# Shaping an antibody interface on spore protein alpha/beta

The target was spore protein alpha/beta from Bacillota, and the binder was an antibody Fv.

Target sequence: MSRRNRLINPKAEQAMDHLKYEVAKDLGLDDDIRDRGFGEMTTREVGKIGGNMVKKMITIAEEQMANR

Starting Fv: VH: QVQLVQSGAEVKKPGASVKVSCKGSGYTFTDYEIHWVRQAPGQRLEWIGEIVPVNGQAYYNQKFKGRVTLTVDISASTAYMELSSLRSEDTAVYYCARSDLTNVGSSAFDVWGQGTLVTVSS VL: DVVMTQSPLSLPVTPGEPASISCRSSQSLVTSKGYNLLNWYLQKPGQSPQLLIYGASNRASGVPDRFSGSGSGTDFTLKISRVEAEDVGVYYCMQTRSDPATFGQGTKVEIK

Predicted structure:
Amino acid sequence: MSRRNRLINPKAEQAMDHLKYEVAKDLGLDDDIRDRGFGEMTTREVGKIGGNMVKKMITIAEEQMANR
Amino acid sequence: QVQLVQSGAEVKKPGASVKVSCKGSGYTFTDYEIHWVRQAPGQRLEWIGEIVPVNGQAYYNQKFKGRVTLTVDISASTAYMELSSLRSEDTAVYYCARSDLTNVGSSAFDVWGQGTLVTVSS
Amino acid sequence: DVVMTQSPLSLPVTPGEPASISCRSSQSLVTSKGYNLLNWYLQKPGQSPQLLIYGASNRASGVPDRFSGSGSGTDFTLKISRVEAEDVGVYYCMQTRSDPATFGQGTKVEIK
Repeated sequence: MSRRNRLINPKAEQAMDHLKYEVAKDLGLDDDIRDRGFGEMTTREVGKIGGNMVKKMITIAEEQMANR
Repeated sequence: QVQLVQSGAEVKKPGASVKVSCKGSGYTFTDYEIHWVRQAPGQRLEWIGEIVPVNGQAYYNQKFKGRVTLTVDISASTAYMELSSLRSEDTAVYYCARSDLTNVGSSAFDVWGQGTLVTVSS
Repeated sequence: DVVMTQSPLSLPVTPGEPASISCRSSQSLVTSKGYNLLNWYLQKPGQSPQLLIYGASNRASGVPDRFSGSGSGTDFTLKISRVEAEDVGVYYCMQTRSDPATFGQGTKVEIK
């Protein structure tokens, strides 16, 4: 059962899941995730997804700060 | 120029630890993963693990899990590999290498450090 | 672990002649998108490895066009169309399809 930290903003959880999928798609891993599932991914693939998610979040934050 | 510069050769006794550094320059450090690879005399290259500097996550070859720790200092553009409980069979040249975090095709190691000889002898 | 097997392990060559190195994997290296996660490196005497070929067939930046890679699935080949003296060293294939990443034994190319 989900803890309250996810219930604080359920749209943020959906947005993070969408970001993970979009990053995986940009990396060409979306079919592998569909076919093998996330748990069967290599450390390299997991690392690339996680690292690129962080970079995208930083980019979004920087763009919002610059647009002020 | 893009380069990875490693710390100098080390001589250690069995049971000691060694920490090898790998400083990147000429590129955006957080755009790349850092891998560690070793080559014992007369042996093939062996992948030890990788670290993703932008989030600090490390991933290990199971063969070395429990003895190796990978860390990074982003402000210094430097990655570190620490290997503990050294044995004579850990005598090898240890390399760092980078791969593009966004490259979908290969995880190719396009730039390598010069290598660090670690000698473990009694 | 995925076993990578190179042949030959020793390859004496005459300058100007072609050379061919085989690399075979114990498992398929192709992804569902059709990419082959197979790279080739050259380690010249006294140097670090350097990337030659990535994704089975793509030359890395600065690599002369006399080097070419081919193959898919489990069988891969590196070819040097005309060997030069600077091409001596040990050639390694590496797979990144499965954990851990693994290398072949190496093929030592030397001038005879």

The site was largely helical. It comprised a stretch from L27 to R36, rich in aspartate, a loop at M41 and T42, and a helix from T43 to K55 that mixed basic residues with glycines.

All structures were modeled, so every effect on binding is a prediction and none is a measurement. HC and LC mark the antibody's heavy and light chains, each numbered sequentially. Every candidate was made from, and compared with, the parent, meaning the best design up to that point.

## CDR-H3 and the surrounding loops

The first candidate carried HC S99->E in CDR-H3. The serine's contacts were unknown, because the starting Fv could not be placed reliably on the target. The mutation gave a predicted gain in affinity and was kept. The glutamate lay against target R44 and formed salt bridges with R44 and K48, so complementary charge probably anchored the loop.

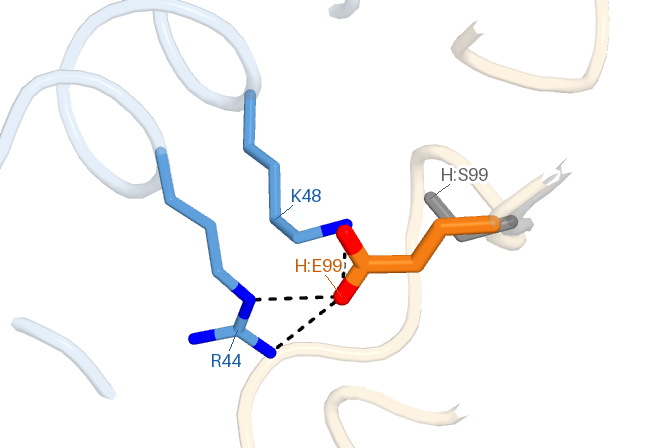
HC S99->E is shown with the old side chain in gray, the new one in orange, and target R44 and K48 in blue. Only one of the repeated predictions is pictured each time, with dashes for its possible hydrogen bonds; the description keeps to bonds found in a majority of the models.

The next candidate combined HC E99->S with HC V104->I. The glutamate had paired with target R44 and K48, while the valine had rested on L27, L29 and K48 and made a backbone hydrogen bond to R44. The pair was expected to reduce affinity. Isoleucine kept the packing without the hydrogen bond, and serine made no lasting contact. Losing the salt bridges was a plausible cause, though neither mutation was isolated.

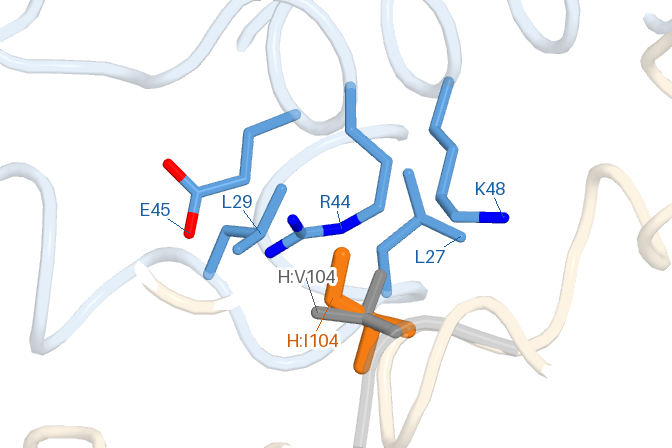
HC V104->I is shown with target L27, L29, R44, E45 and K48.

HC V104->P came together with LC K33->N in CDR-L1. Near the valine's leucine patch, the lysine had touched target G28 and formed salt bridges with D30 and D31. A large predicted loss followed, and no reliable complex emerged. Proline may have distorted the loop, and asparagine lacked the lysine's charge, but their effects could not be separated.

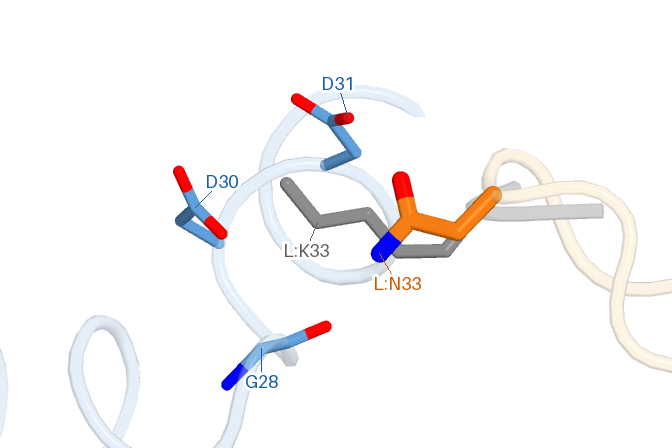
LC K33->N is overlaid on the parent's pose beside target G28, D30 and D31.

Another candidate paired HC N55->Y in CDR-H2 with HC L101->Q. The asparagine had only grazed target G50, G51 and V54, whereas the leucine had packed against K48, G51 and N52, with a backbone hydrogen bond to N52. Predicted affinity fell sharply, and the binding geometry became uncertain. Either the added bulk or the loss of hydrophobic packing could have been responsible.

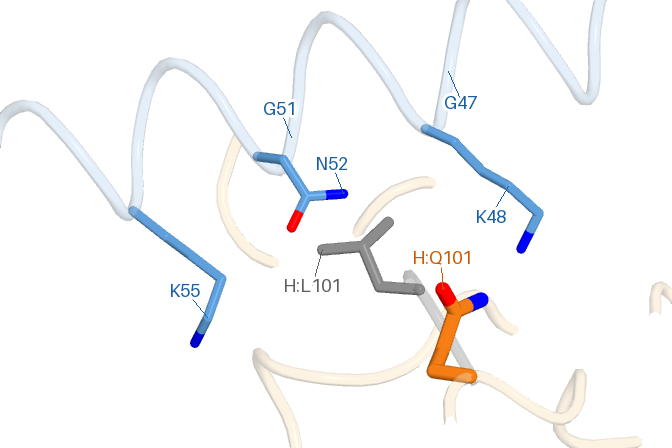
HC L101->Q is overlaid on the parent's pose near target K48, G51, N52 and K55.

HC V104->T alone altered the valine that sat on target L27, L29 and K48. It was expected to reduce affinity greatly, and the Fv had no dependable placement. Threonine is shaped much like valine but trades a methyl for a hydroxyl, which suggested that the leucine patch needed a nonpolar partner.

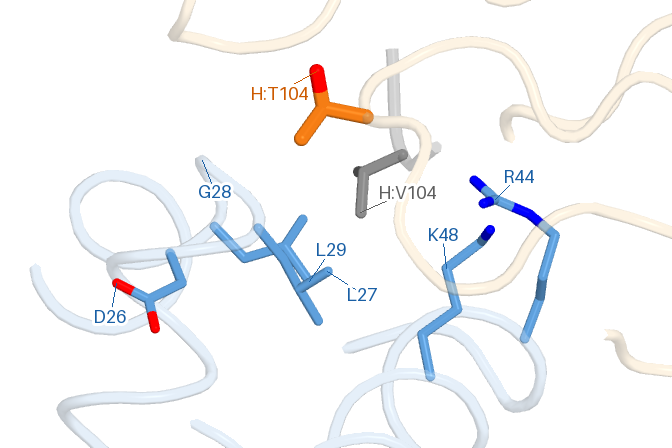
HC V104->T is shown near target L27, L29, R44 and K48.

HC L101->N replaced the leucine lying across target K48, G51 and N52. The predicted loss was large, with no trustworthy model of the complex. Glycine leaves a helix's backbone exposed, and a polar amide probably covered that surface less favorably than leucine did.

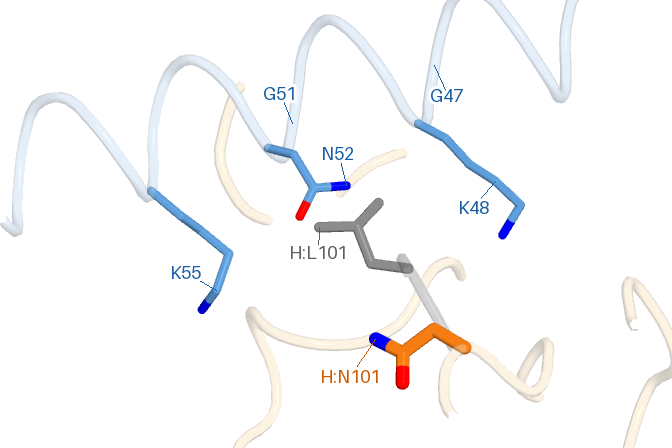
HC L101->N is overlaid on the parent's pose beside target G47, K48, G51, N52 and K55.

HC G105->E was combined with LC S98->T in CDR-L3, at positions that had lightly brushed target R44 and T42, respectively. The candidate was expected to enhance affinity and became the parent. The glutamate found no stable partner, and the threonine still only brushed T42. Elsewhere, LC T96 settled against target R44, while HC N103 lost its backbone hydrogen bond to it. These contacts did not clearly explain the gain.

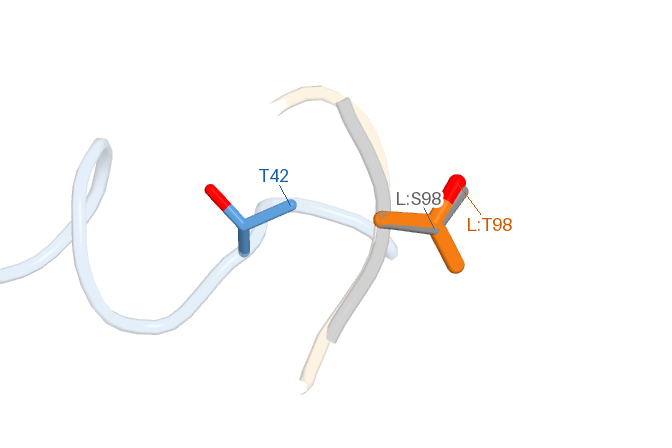
LC S98->T is shown beside target T42.

## The heavy chain along the basic helix

HC N55->I and HC E99->T together changed the residue skimming target G50, G51 and V54 and the one bridging R44 and K48. The result was a large predicted loss. Isoleucine packed against G50 and V54, but threonine scarcely reached K48. HC E50 and LC T96 also lost their packing with target R44, and LC S32 its hydrogen bond to target D35. The missing charge was a likely contributor, although the isoleucine may have shared the blame.

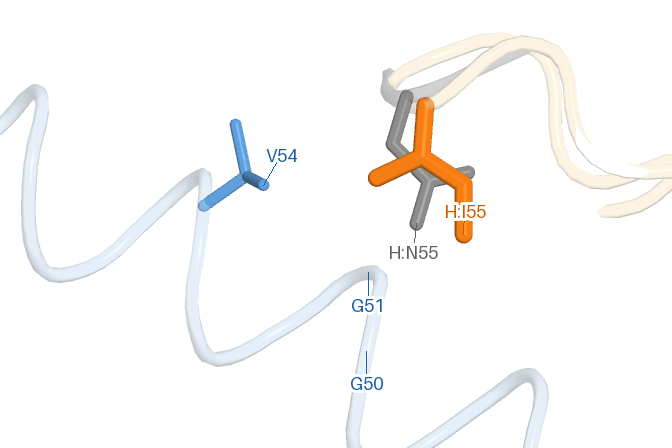
HC N55->I is shown with target G50, G51 and V54.

In CDR-H1, HC E33->L replaced a glutamate that had formed a salt bridge with target K48. It brought a predicted gain and was carried forward. The leucine and HC E99 both now packed against K48, and LC T96 gained a hydrogen bond to target R44. With HC E99 already supplying a countercharge, covering the lysine's hydrocarbon stem may have been worth more than another acid.

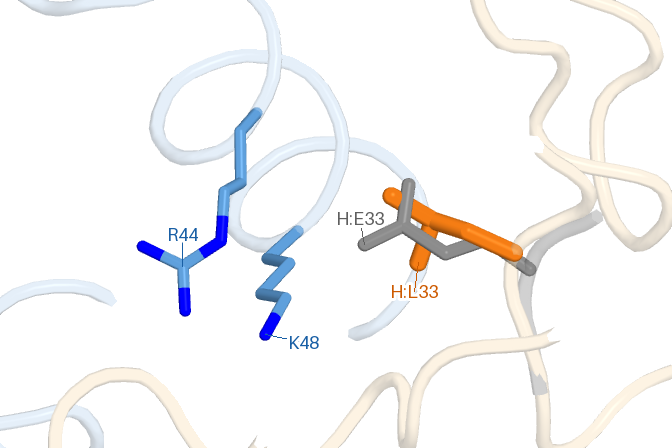
HC E33->L is shown with target R44 and K48.

HC Y59->Q exchanged a CDR-H2 tyrosine that had spanned target T43, V46 and G47. Affinity was expected to fall. Glutamine reached only T43, and the hydrogen bond from LC T96 to target R44 disappeared. The broad ring apparently covered this patch better.

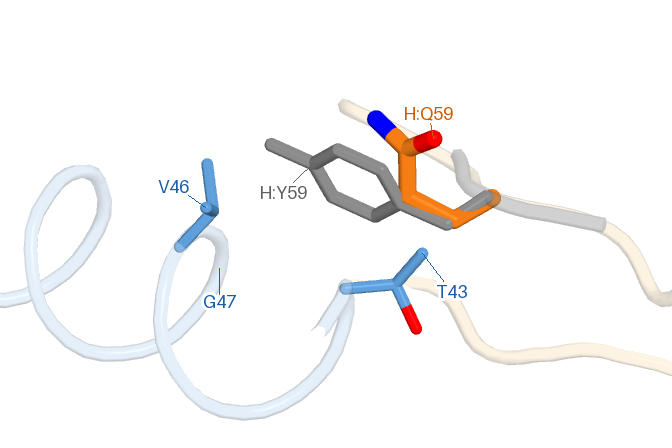
HC Y59->Q is shown with target T43, V46 and G47.

HC V52->N changed a valine in the same loop that had rested on target G47. A large loss was predicted, and the Fv could no longer be positioned with confidence. Burying an amide against the glycine probably cost hydrogen bonds to water without replacing them.

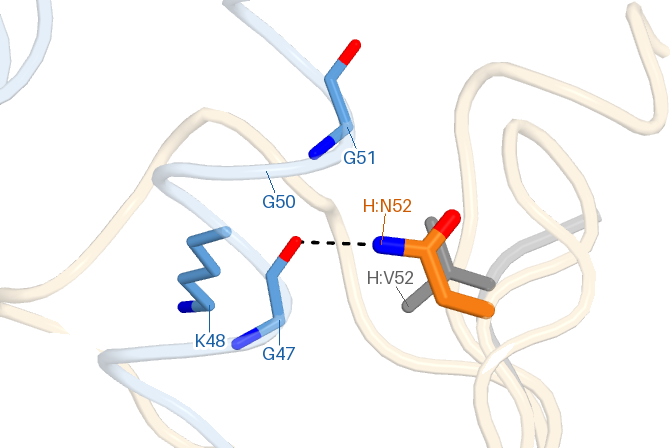
HC V52->N is shown with target G47, K48, G50 and G51.

In CDR-H3, HC T102->F replaced a threonine in marginal contact with target L27 and N52. It was expected to enhance affinity and joined the parent. The ring packed against target K55, while HC T30 gained a hydrogen bond to that lysine and HC V54 met target V54 and K55. The phenylalanine seemed to help seat this end of the helix against the heavy chain.

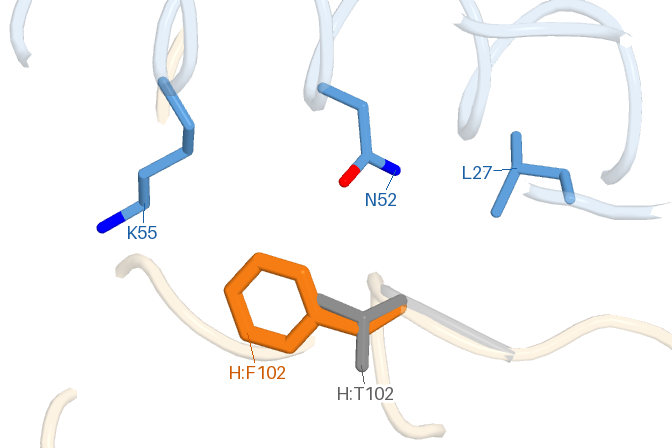
HC T102->F is shown with target L27, N52 and K55.

HC L101->V shortened the leucine, which by then covered target K48, G51 and K55. Predicted affinity dropped steeply. The backbone hydrogen bond to target N52 survived, but the side-chain packing vanished, and HC V54 lost contact with K55. Hydrophobicity alone appeared insufficient without leucine's reach and shape.

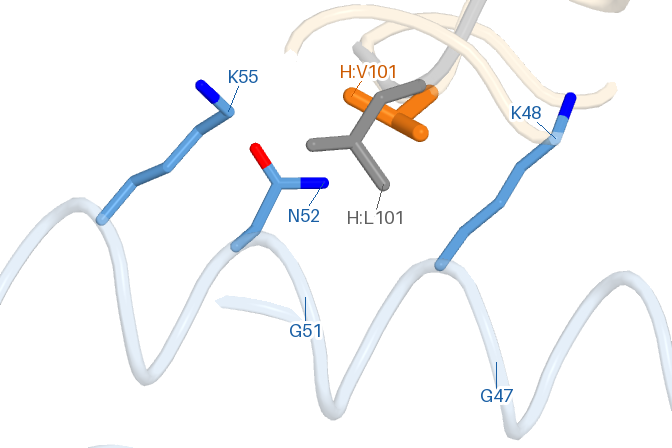
HC L101->V is shown with target G47, K48, G51, N52 and K55.

HC Y59->M again changed the tyrosine over target T43, V46 and G47, and it gave a predicted loss. Methionine retained T43 and G47 but missed V46. Like glutamine, this flexible chain was probably an incomplete substitute for a flat ring.

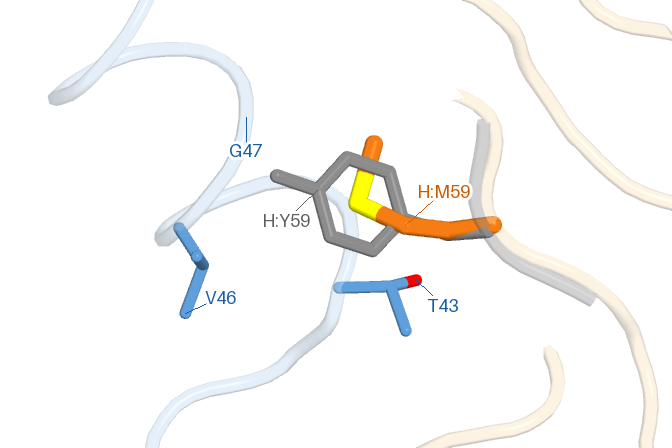
HC Y59->M is shown with target T43, V46 and G47.

## Polar positions in the heavy-chain loops

HC N55->D placed a charge where asparagine had skimmed target G50, G51 and V54. Predicted affinity was essentially unchanged, so the parent stayed. Aspartate made the same faint contacts, presumably because it was similar in size and found no charged partner.

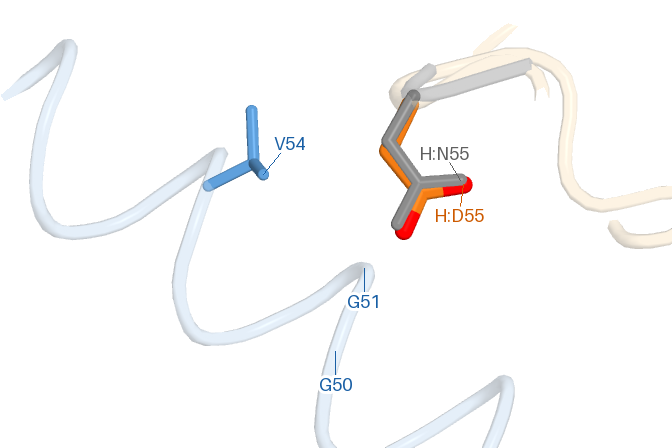
HC N55->D is shown with target G50, G51 and V54.

HC S107->Q lengthened a CDR-H3 serine that had hydrogen-bonded to target R44 and K48. It was expected to reduce affinity. Glutamine bonded only to R44, whose other contacts were reshuffled: its salt bridge with HC E99 gave way to one with LC D99, and it lost packing from HC L33 and the backbone bond with HC V104 while gaining contacts with HC H35 and LC T96. The larger side chain probably disturbed a closely fitted network.

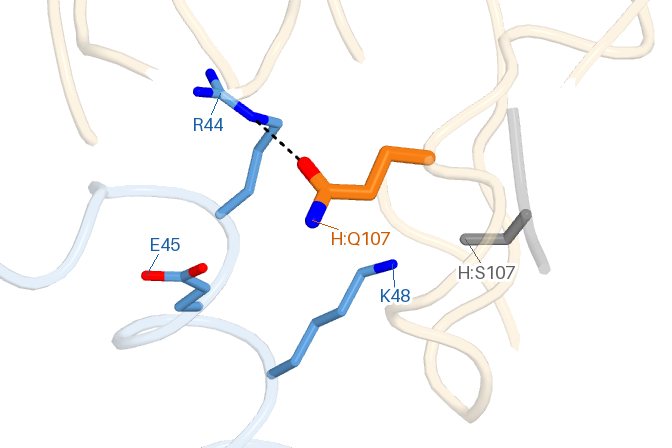
HC S107->Q is shown with target R44, E45 and K48.

HC T30->D altered the CDR-H1 threonine that had hydrogen-bonded to target K55. The predicted effect was neutral, and the mutation was not retained. Aspartate made a salt bridge and a backbone hydrogen bond with K55, but the cost of shedding water may have offset the attraction.

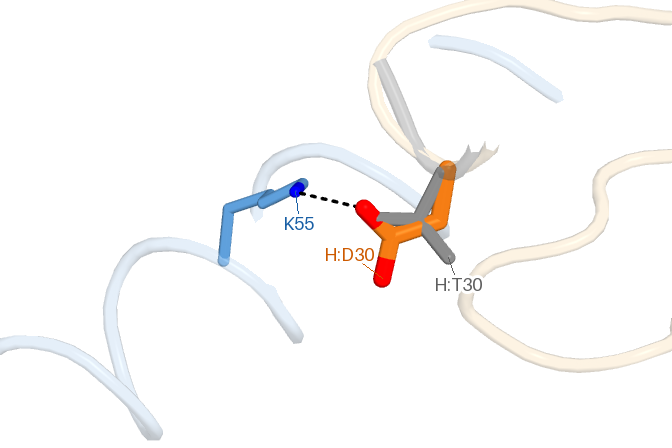
HC T30->D is shown beside target K55.

HC N103->E changed a CDR-H3 residue with a backbone hydrogen bond to target K48. Affinity was expected to stay about level, and the parent was kept. The bond persisted, probably because it did not depend on the side chain.

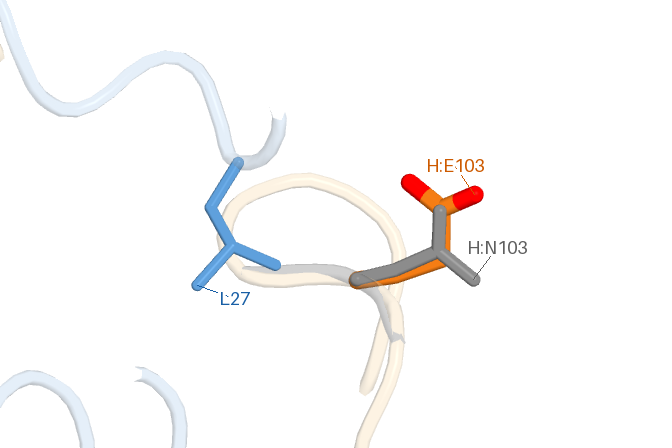
HC N103->E is shown near target L27.

## The interface as a whole

The best design carried HC E33->L, HC S99->E, HC T102->F, HC G105->E and LC S98->T, for a large predicted gain over the start.

Final Fv: VH: QVQLVQSGAEVKKPGASVKVSCKGSGYTFTDYLIHWVRQAPGQRLEWIGEIVPVNGQAYYNQKFKGRVTLTVDISASTAYMELSSLRSEDTAVYYCAREDLFNVESSAFDVWGQGTLVTVSS VL: DVVMTQSPLSLPVTPGEPASISCRSSQSLVTSKGYNLLNWYLQKPGQSPQLLIYGASNRASGVPDRFSGSGSGTDFTLKISRVEAEDVGVYYCMQTRTDPATFGQGTKVEIK

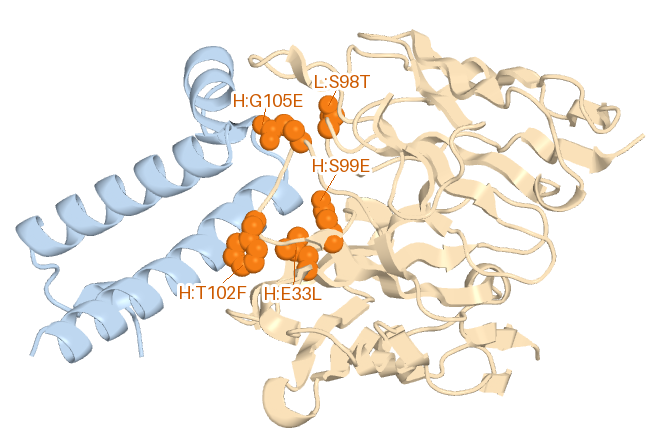
The final complex is shown with the target in pale blue, the binder in pale orange, and side chains that differ from the start as orange spheres.

The predictions favored a binder that surrounded target R44 and K48 with mixed chemistry: an acid at HC 99, a small hydrogen-bonding serine at HC 107, and a nonpolar leucine at HC 33. Along the same helix, they favored valine at HC 52 and leucine at HC 101 over the target's glycines, with aromatic rings at HC 59 and HC 102 toward either end. Valine at HC 104 suited target L27 and L29. LC S32, K33 and R97 met the target's aspartates with hydrogen bonds and positive charge, although their individual contributions were not isolated.

The polar-to-acidic swaps at HC 30, 55 and 103 made little predicted difference, even where a salt bridge formed. The models argued for avoiding polar side chains at HC 52, 101 and 104, a shorter one at HC 101, a longer one at HC 107, and removal of the ring at HC 59 or the charge at HC 99.